Substitutions in a minibinder against a Lactobacillus nasalidis hydrolase

A tryptophan marks the hydrophobic part of this site on the alpha/beta hydrolase from Lactobacillus nasalidis, where a helix lies beside an exposed strand edge. The starting minibinder pairs its fourth strand with that edge and rests its own helix against the target's. All structures and changes in binding described here are computed, not measured.

Target sequence: AKTGENDQARWLSRYLNDSGILTFTFEAADYASALAGYHLAFDELRADDRVASEYIAFAGYDLAGRAAGVAASEIGRSVRGVFLMSPVLEAGDEDKIQAYPGRGYIVAGSEDDQAPLAGLEQLAKQMKQGELLQMRGAGHEYRPEDWERAGMLLRTWVLTGLN

Starting binder sequence: NSLEIKEGNVRILVAKLISSKTGKEYYKIRVERSYIDKKGVILIATKLLPIDRPEATPEEVYEENAEEIAEILERQKRFFDLFKKLE

Predicted structure:
Amino acid sequence: AKTGENDQARWLSRYLNDSGILTFTFEAADYASALAGYHLAFDELRADDRVASEYIAFAGYDLAGRAAGVAASEIGRSVRGVFLMSPVLEAGDEDKIQAYPGRGYIVAGSEDDQAPLAGLEQLAKQMKQGELLQMRGAGHEYRPEDWERAGMLLRTWVLTGLN
Amino acid sequence: NSLEIKEGNVRILVAKLISSKTGKEYYKIRVERSYIDKKGVILIATKLLPIDRPEATPEEVYEENAEEIAEILERQKRFFDLFKKLE
């Protein structure tokens, strides 16, 4: 294992790339950096010849899940959808994310005590096009099998055409 | 006052509720589809409806929204059919 890098994001990117899905990943030390990162990544992807601009989606776990949702709400419909894995939200974030008009999958672990299922279900319910994905048996800290399950779910969603 | 339909891996709930924020009655339609393997995954779509016919029953609300519920169920089915194919 390497130090100082996000091994889970690298694994997920490779997994999606093996299925023919273009990914853009970045490192961020805190919420503000993550939020800025999604805005920068969006601008980069819109400029990329290989990207159909109507199929740009954000995915994020924990702090990045919070940032992905808020960034998508700030950009709007040009972000086709979000896949928020166990996002840890602060006061006011729910109002912002629920205003996002695009498709939103909220992934919740049934055993998660940091991003509780009930709160994430409430978020999904109040989003314009939200849907809850409950992963039974998952806690907040995803084990390798949880990452594999989440990766398979994300891949499936992308291959449905981000529906 | 509610209607629950459970058939295989599908569960549909239609319930009349009172908003704690506004005090007004509304209907919640919750559509679940489960994928049962070693781990288990559930897709849950929820629709919230204001009540403009206070005498409406959960069964009537279900019938009035049957087309949308079917669309949700079909999308959930396509998702899990593809998920299974890709595993």

Below, residues numbered up to 87 are the binder's, and those with higher numbers are the target's.

1. G40, on the binder's fourth strand, hydrogen-bonds through its backbone to target R149 and the backbone of R136. If we make G40A, do we lose predicted affinity? Yes, it falls steeply. The mutant has no reliable placement on the target. Probably this arrangement leaves no room for a methyl group, or needs a backbone shape that favors glycine.

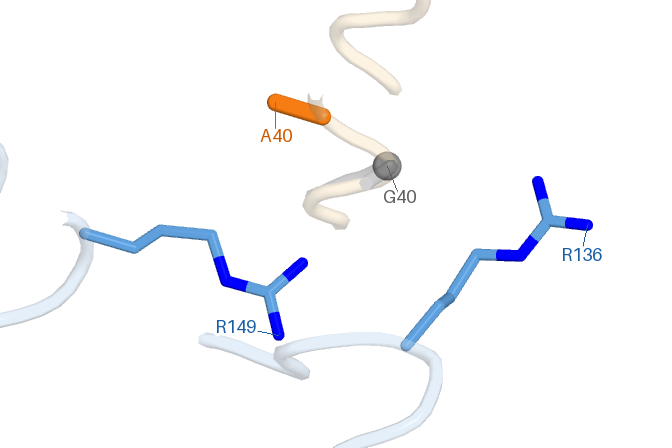
G40A is overlaid on the earlier pose near R136 and R149, with the old residue gray, the new one orange and target residues blue. These views use one predicted model apiece and draw its polar contacts as dashes; the text counts only contacts that most of the models share.

2. Strand residue L43 lies against target Y105, E131 and L133, while helix residue L86 contacts R155 and L159. Does L43R+L86I make the modelled association less stable? Yes, it becomes less stable. The binder shifts, R43 hydrogen-bonds to Q134, and V41 leaves R149 and L153. I86 keeps the old contacts and adds T156, so the loss of hydrophobic packing at 43 seems the likelier cause.

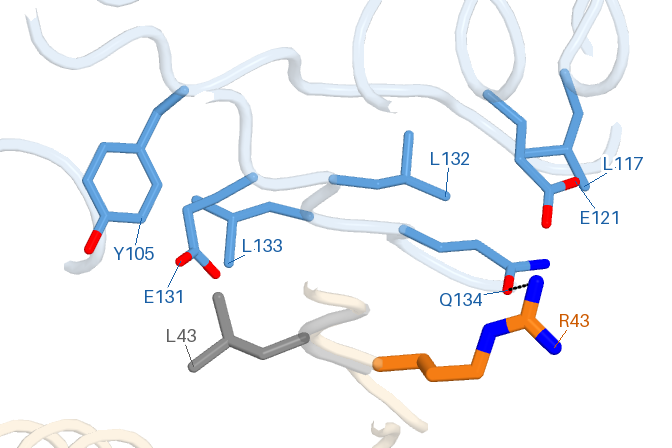
L43R is shown with target residues including Y105, E131, L133 and Q134.

3. L43 and L86 start from those same contacts, and L48, further along the fourth strand, touches target K125. Is the effect of L43F+L48A+L86R on predicted affinity positive, negative, or null? Strongly negative. In an altered pose, F43 meets M135, R149 and L153, A48 still touches K125, and R86 sits against R155. Repulsion between R86 and R155 may contribute, though no substitution is tested alone.

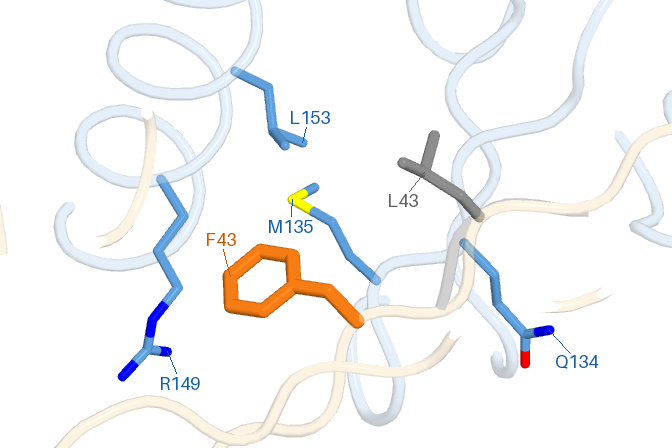
L43F is shown near target Q134, M135, R149 and L153, with the old binder overlaid on the new pose.

4. Strand residue A45 touches target E131, and helix residue F83 rests on M152, L153 and T156. If we make A45L+F83V, is affinity expected to drop? Yes, by a wide margin. No dependable complex emerges, so contacts cannot explain the loss. Leucine might crowd the strand edge, or the short, branched valine might suit the helix poorly.

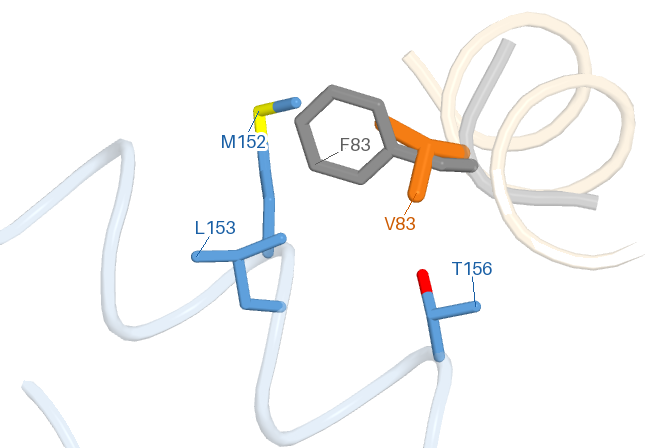
F83V is shown with target M152, L153 and T156.

5. Loop residue K39 hydrogen-bonds to the backbone of target E145 and contacts R149, while helix residue Q76 hydrogen-bonds to E131. Does K39R+Q76R destabilize the predicted association? Yes, severely. The mutant cannot be placed with confidence. Arginine might seem a good match for those glutamates, but its bulk may not fit at one or both positions.

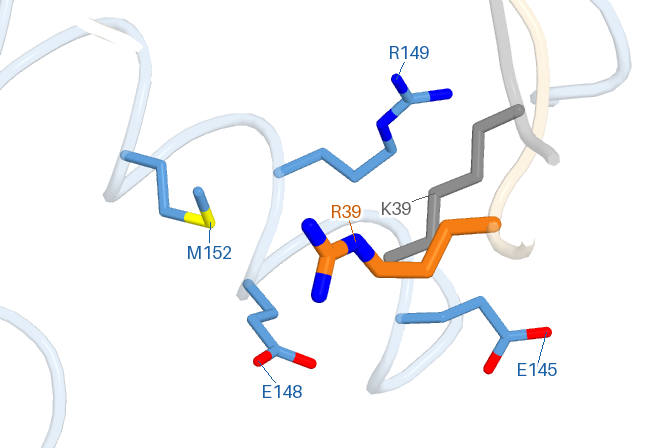
K39R is shown with target E145, E148, R149 and M152.

6. A15 in the second strand and S20 in a loop make no lasting target contact. I42 pairs with the backbone of target Q134 and leans on R136. Is the computed effect of A15S+S20E+I42E on affinity positive, negative, or null? Positive, and this becomes the best design so far. E42 forms a salt bridge with R136 and takes over the backbone pairing with it from G40. As the strand slides, L43 reaches M135 and R149, and Y26 hydrogen-bonds to K125. The new charge pair plausibly drives the gain, though all three substitutions arrive, and carry forward, together.

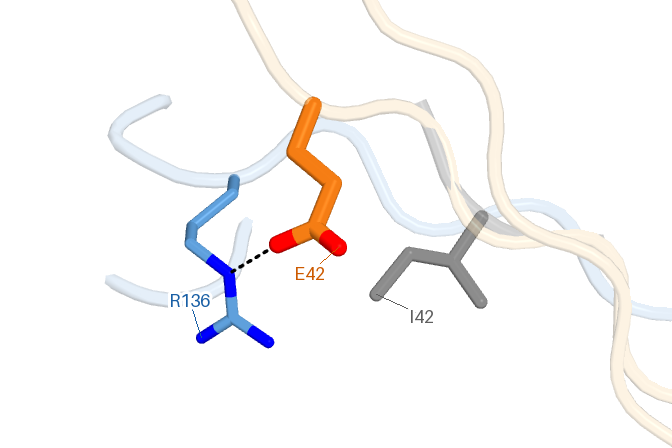
I42E is shown beside target R136, with the old binder overlaid on the new pose.

7. R30, on the third strand, forms a salt bridge with target E121. K47, on the fourth, hydrogen-bonds to the backbone of G130, and terminal E87 only grazes M152. If we make R30E+K47L+E87Q, do we lose predicted affinity? Yes, a great deal. E30 finds no steady partner, L47 lies against E131, and Q87 touches M152. Losing both the salt bridge and the hydrogen bond probably outweighs this packing.

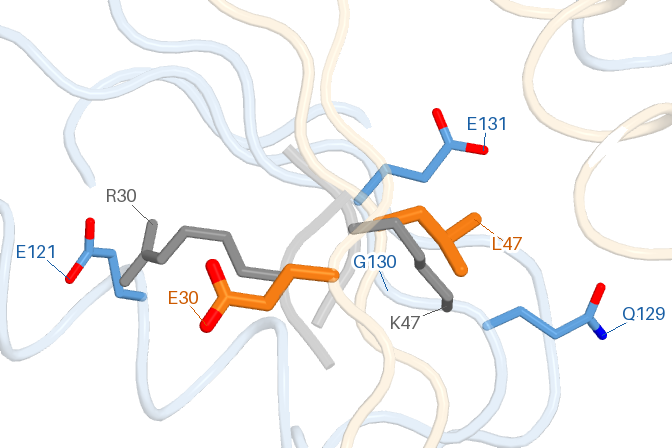
K47L and R30E are shown with target E121, Q129, G130 and E131.

8. On the fourth strand, V41 touches target R149 and T46 pairs with the backbone of L132, while F83 covers M152, L153 and T156. Does V41W+T46W+F83M make the modelled association less stable? Yes, much less stable. There is no trustworthy pose to inspect. Two tryptophans may be too bulky for the paired strand, but their effects cannot be separated from each other or from the methionine's.

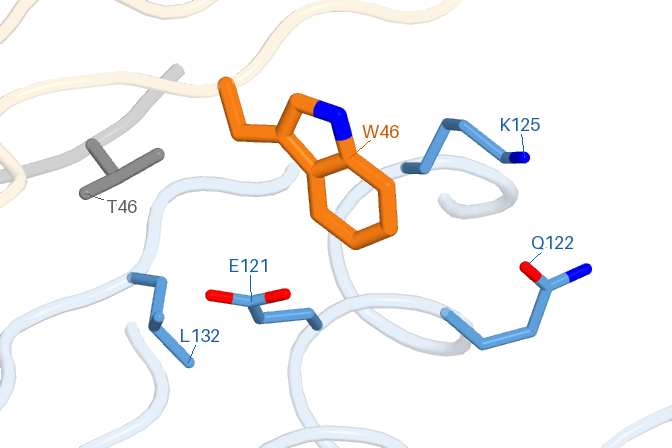
T46W is overlaid on the earlier pose near target E121, Q122, K125 and L132.

9. K28, on the third strand, lies against target K125. Is the effect of K28E on predicted affinity positive, negative, or null? Positive, so E28 joins the best design so far. It keeps the contact with K125 and adds a salt bridge to it. This lone substitution accounts for the gain, most likely because neighboring like charges become an attracting pair.

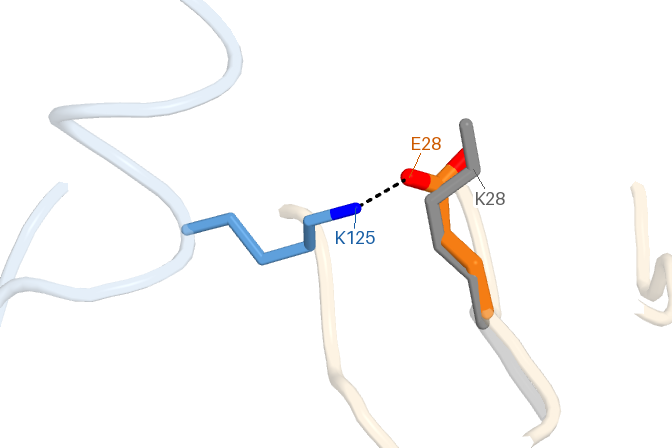
K28E is shown beside target K125.

10. E42 holds target R136 by backbone pairing and a salt bridge, and F83 sits on M152, L153 and T156. If we make E42V+F83K, does computed affinity fall? Yes, sharply. The mutant settles into no convincing pose. Valine cannot form the salt bridge, and lysine brings a charge to a largely nonpolar patch near R149, so either could be responsible.

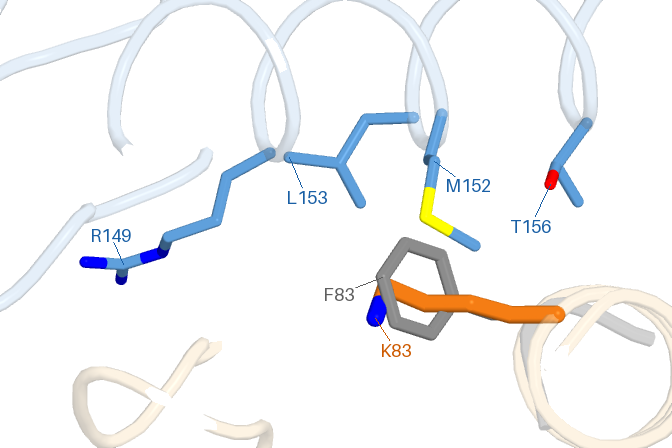
F83K is shown with target R149, M152, L153 and T156.

11. T46 lies against target L132 and pairs with its backbone. Does T46V make the predicted association less stable? No, stability is about the same, and T46 stays. V46 makes the same contacts with L132, with small packing changes elsewhere. Both side chains are branched, similar in size and suited to strands, which suggests that the hydroxyl matters little here.

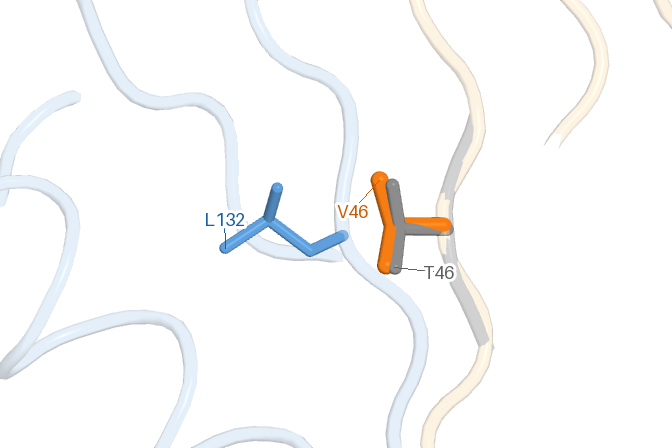
T46V is shown beside target L132.

12. Loop residue T22 has no lasting target contact, and strand residue V41 touches only R149. Is the expected effect of T22D+V41Y on affinity positive, negative, or null? Positive, and both substitutions enter the best design so far. Y41 nestles among M135, E145, D146 and R149 and hydrogen-bonds to D146, while L43 gains contact with L153. D22 still has no partner, so the tyrosine probably supplies the gain, its ring adding packing and its hydroxyl reaching the carboxylate.

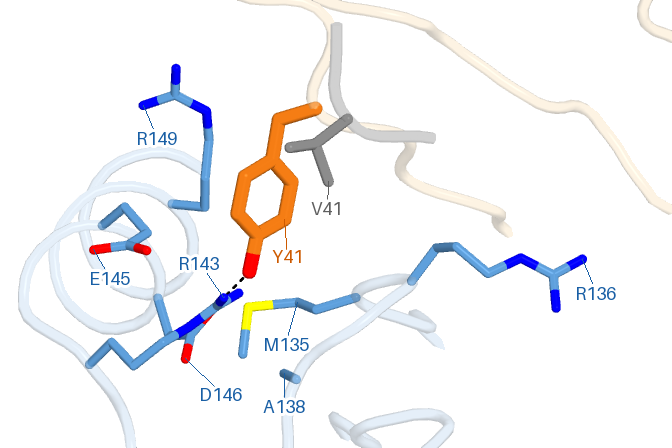
V41Y is shown with target residues including M135, E145, D146 and R149.

13. R30 and E42 form salt bridges with target E121 and R136, respectively, and F83 rests on the target helix. If we make R30I+E42L+F83L, do we lose modelled affinity? Yes, it falls heavily. L83 keeps the contacts with M152, L153 and T156, but both salt bridges vanish. The strand slips back, pairing L42 with Q134 and G40 with R136. The missing charges therefore look more costly than the missing ring.

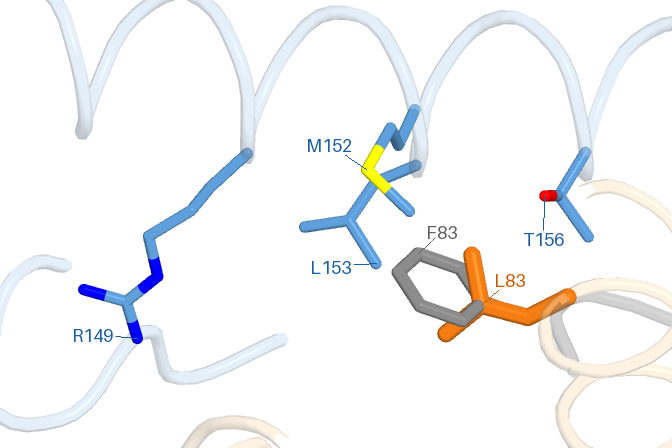
F83L is shown with target R149, M152, L153 and T156.

14. E42 engages target R136, while L48, toward the other end of the strand, touches E121 and K125. Does E42V+L48W destabilize the computed association? Yes, greatly. V42 pairs with Q134, W48 has no steady contact, and L43 loses M135 and R149. This renewed slip suggests that E42 holds the strand in register, although the bulky tryptophan may share the blame.

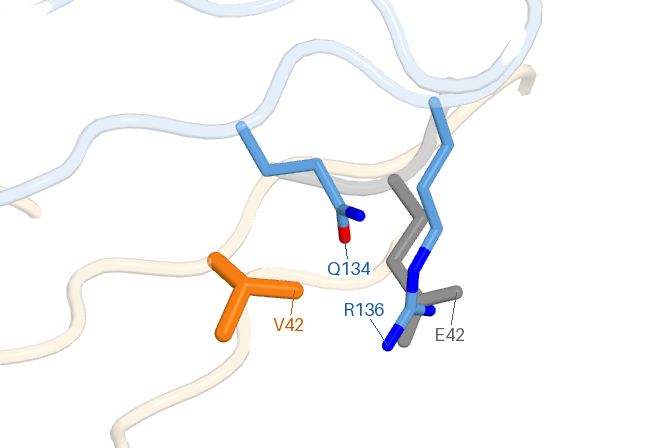
E42V is shown near target Q134 and R136, with the old binder overlaid on the new pose.

15. On the binder's helix, R75 forms a salt bridge with target E131 but lies near the like-charged R103, and F83 covers M152, L153 and T156. Is the effect of R75H+F83Q on predicted affinity positive, negative, or null? Roughly null, and neither substitution is kept. H75 hydrogen-bonds to the backbone of N163, while Q83 preserves the old contacts and adds a hydrogen bond to T156. Losing an attraction and a repulsion together may even out at 75, and the new bond may offset the lost ring at 83.

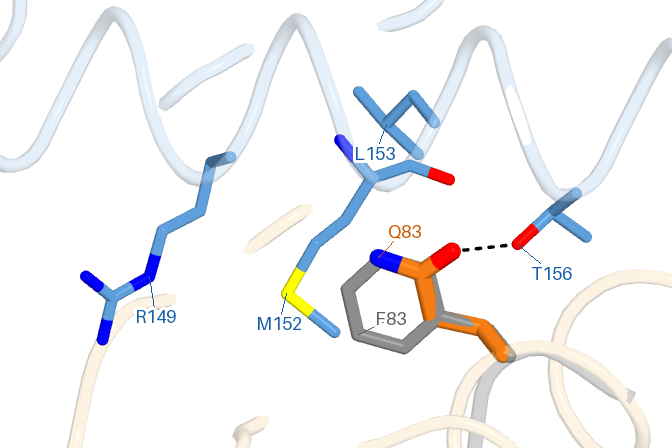
F83Q is shown with target R149, M152, L153 and T156.

The best design overall is mutant 12, which carries A15S+S20E+T22D+K28E+V41Y+I42E. It is predicted to bind far better than the start, with a confidently modelled interface.

Final binder sequence: NSLEIKEGNVRILVSKLISEKDGKEYYEIRVERSYIDKKGYELIATKLLPIDRPEATPEEVYEENAEEIAEILERQKRFFDLFKKLE

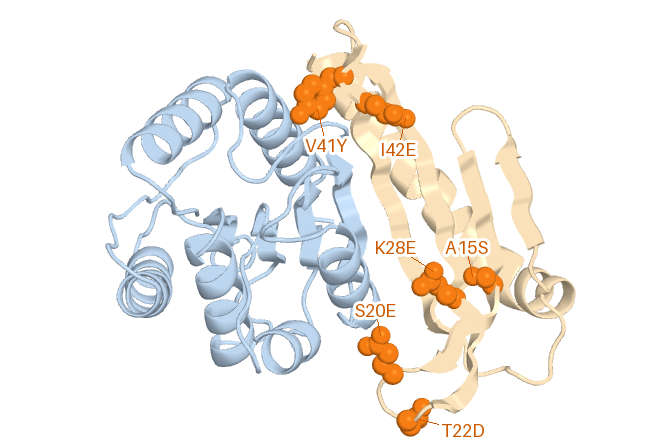
The final complex is shown with the target pale blue, the binder pale orange and side chains that differ from the start as orange spheres.

The predictions favor a binder strand that extends the target's sheet, with positions 42, 44 and 46 pairing with R136, Q134 and L132. They favor complementary charges around it: glutamate at 42 for R136, glutamate at 28 for K125, and probably arginine at 30 for E121. Only the benefit at 28 is shown in isolation. Tyrosine suits position 41, where it reaches D146, leucine at 43 packs against M135 and L153, and either threonine or valine serves at 46.

On the binder's helix, F79, L82, F83 and L86 cover the largely hydrophobic surface around target L153, W157 and L159, although 79 and 82 are never varied. Position 83 may not need a ring, since glutamine is tolerated there alongside H75.

The predictions argue against nonpolar replacements for E42 or R30, positive charges facing K125 or R155, tryptophans on the paired strand and, in the starting pose, alanine at 40. Most of these cautions come from combined substitutions, so the share of each remains uncertain.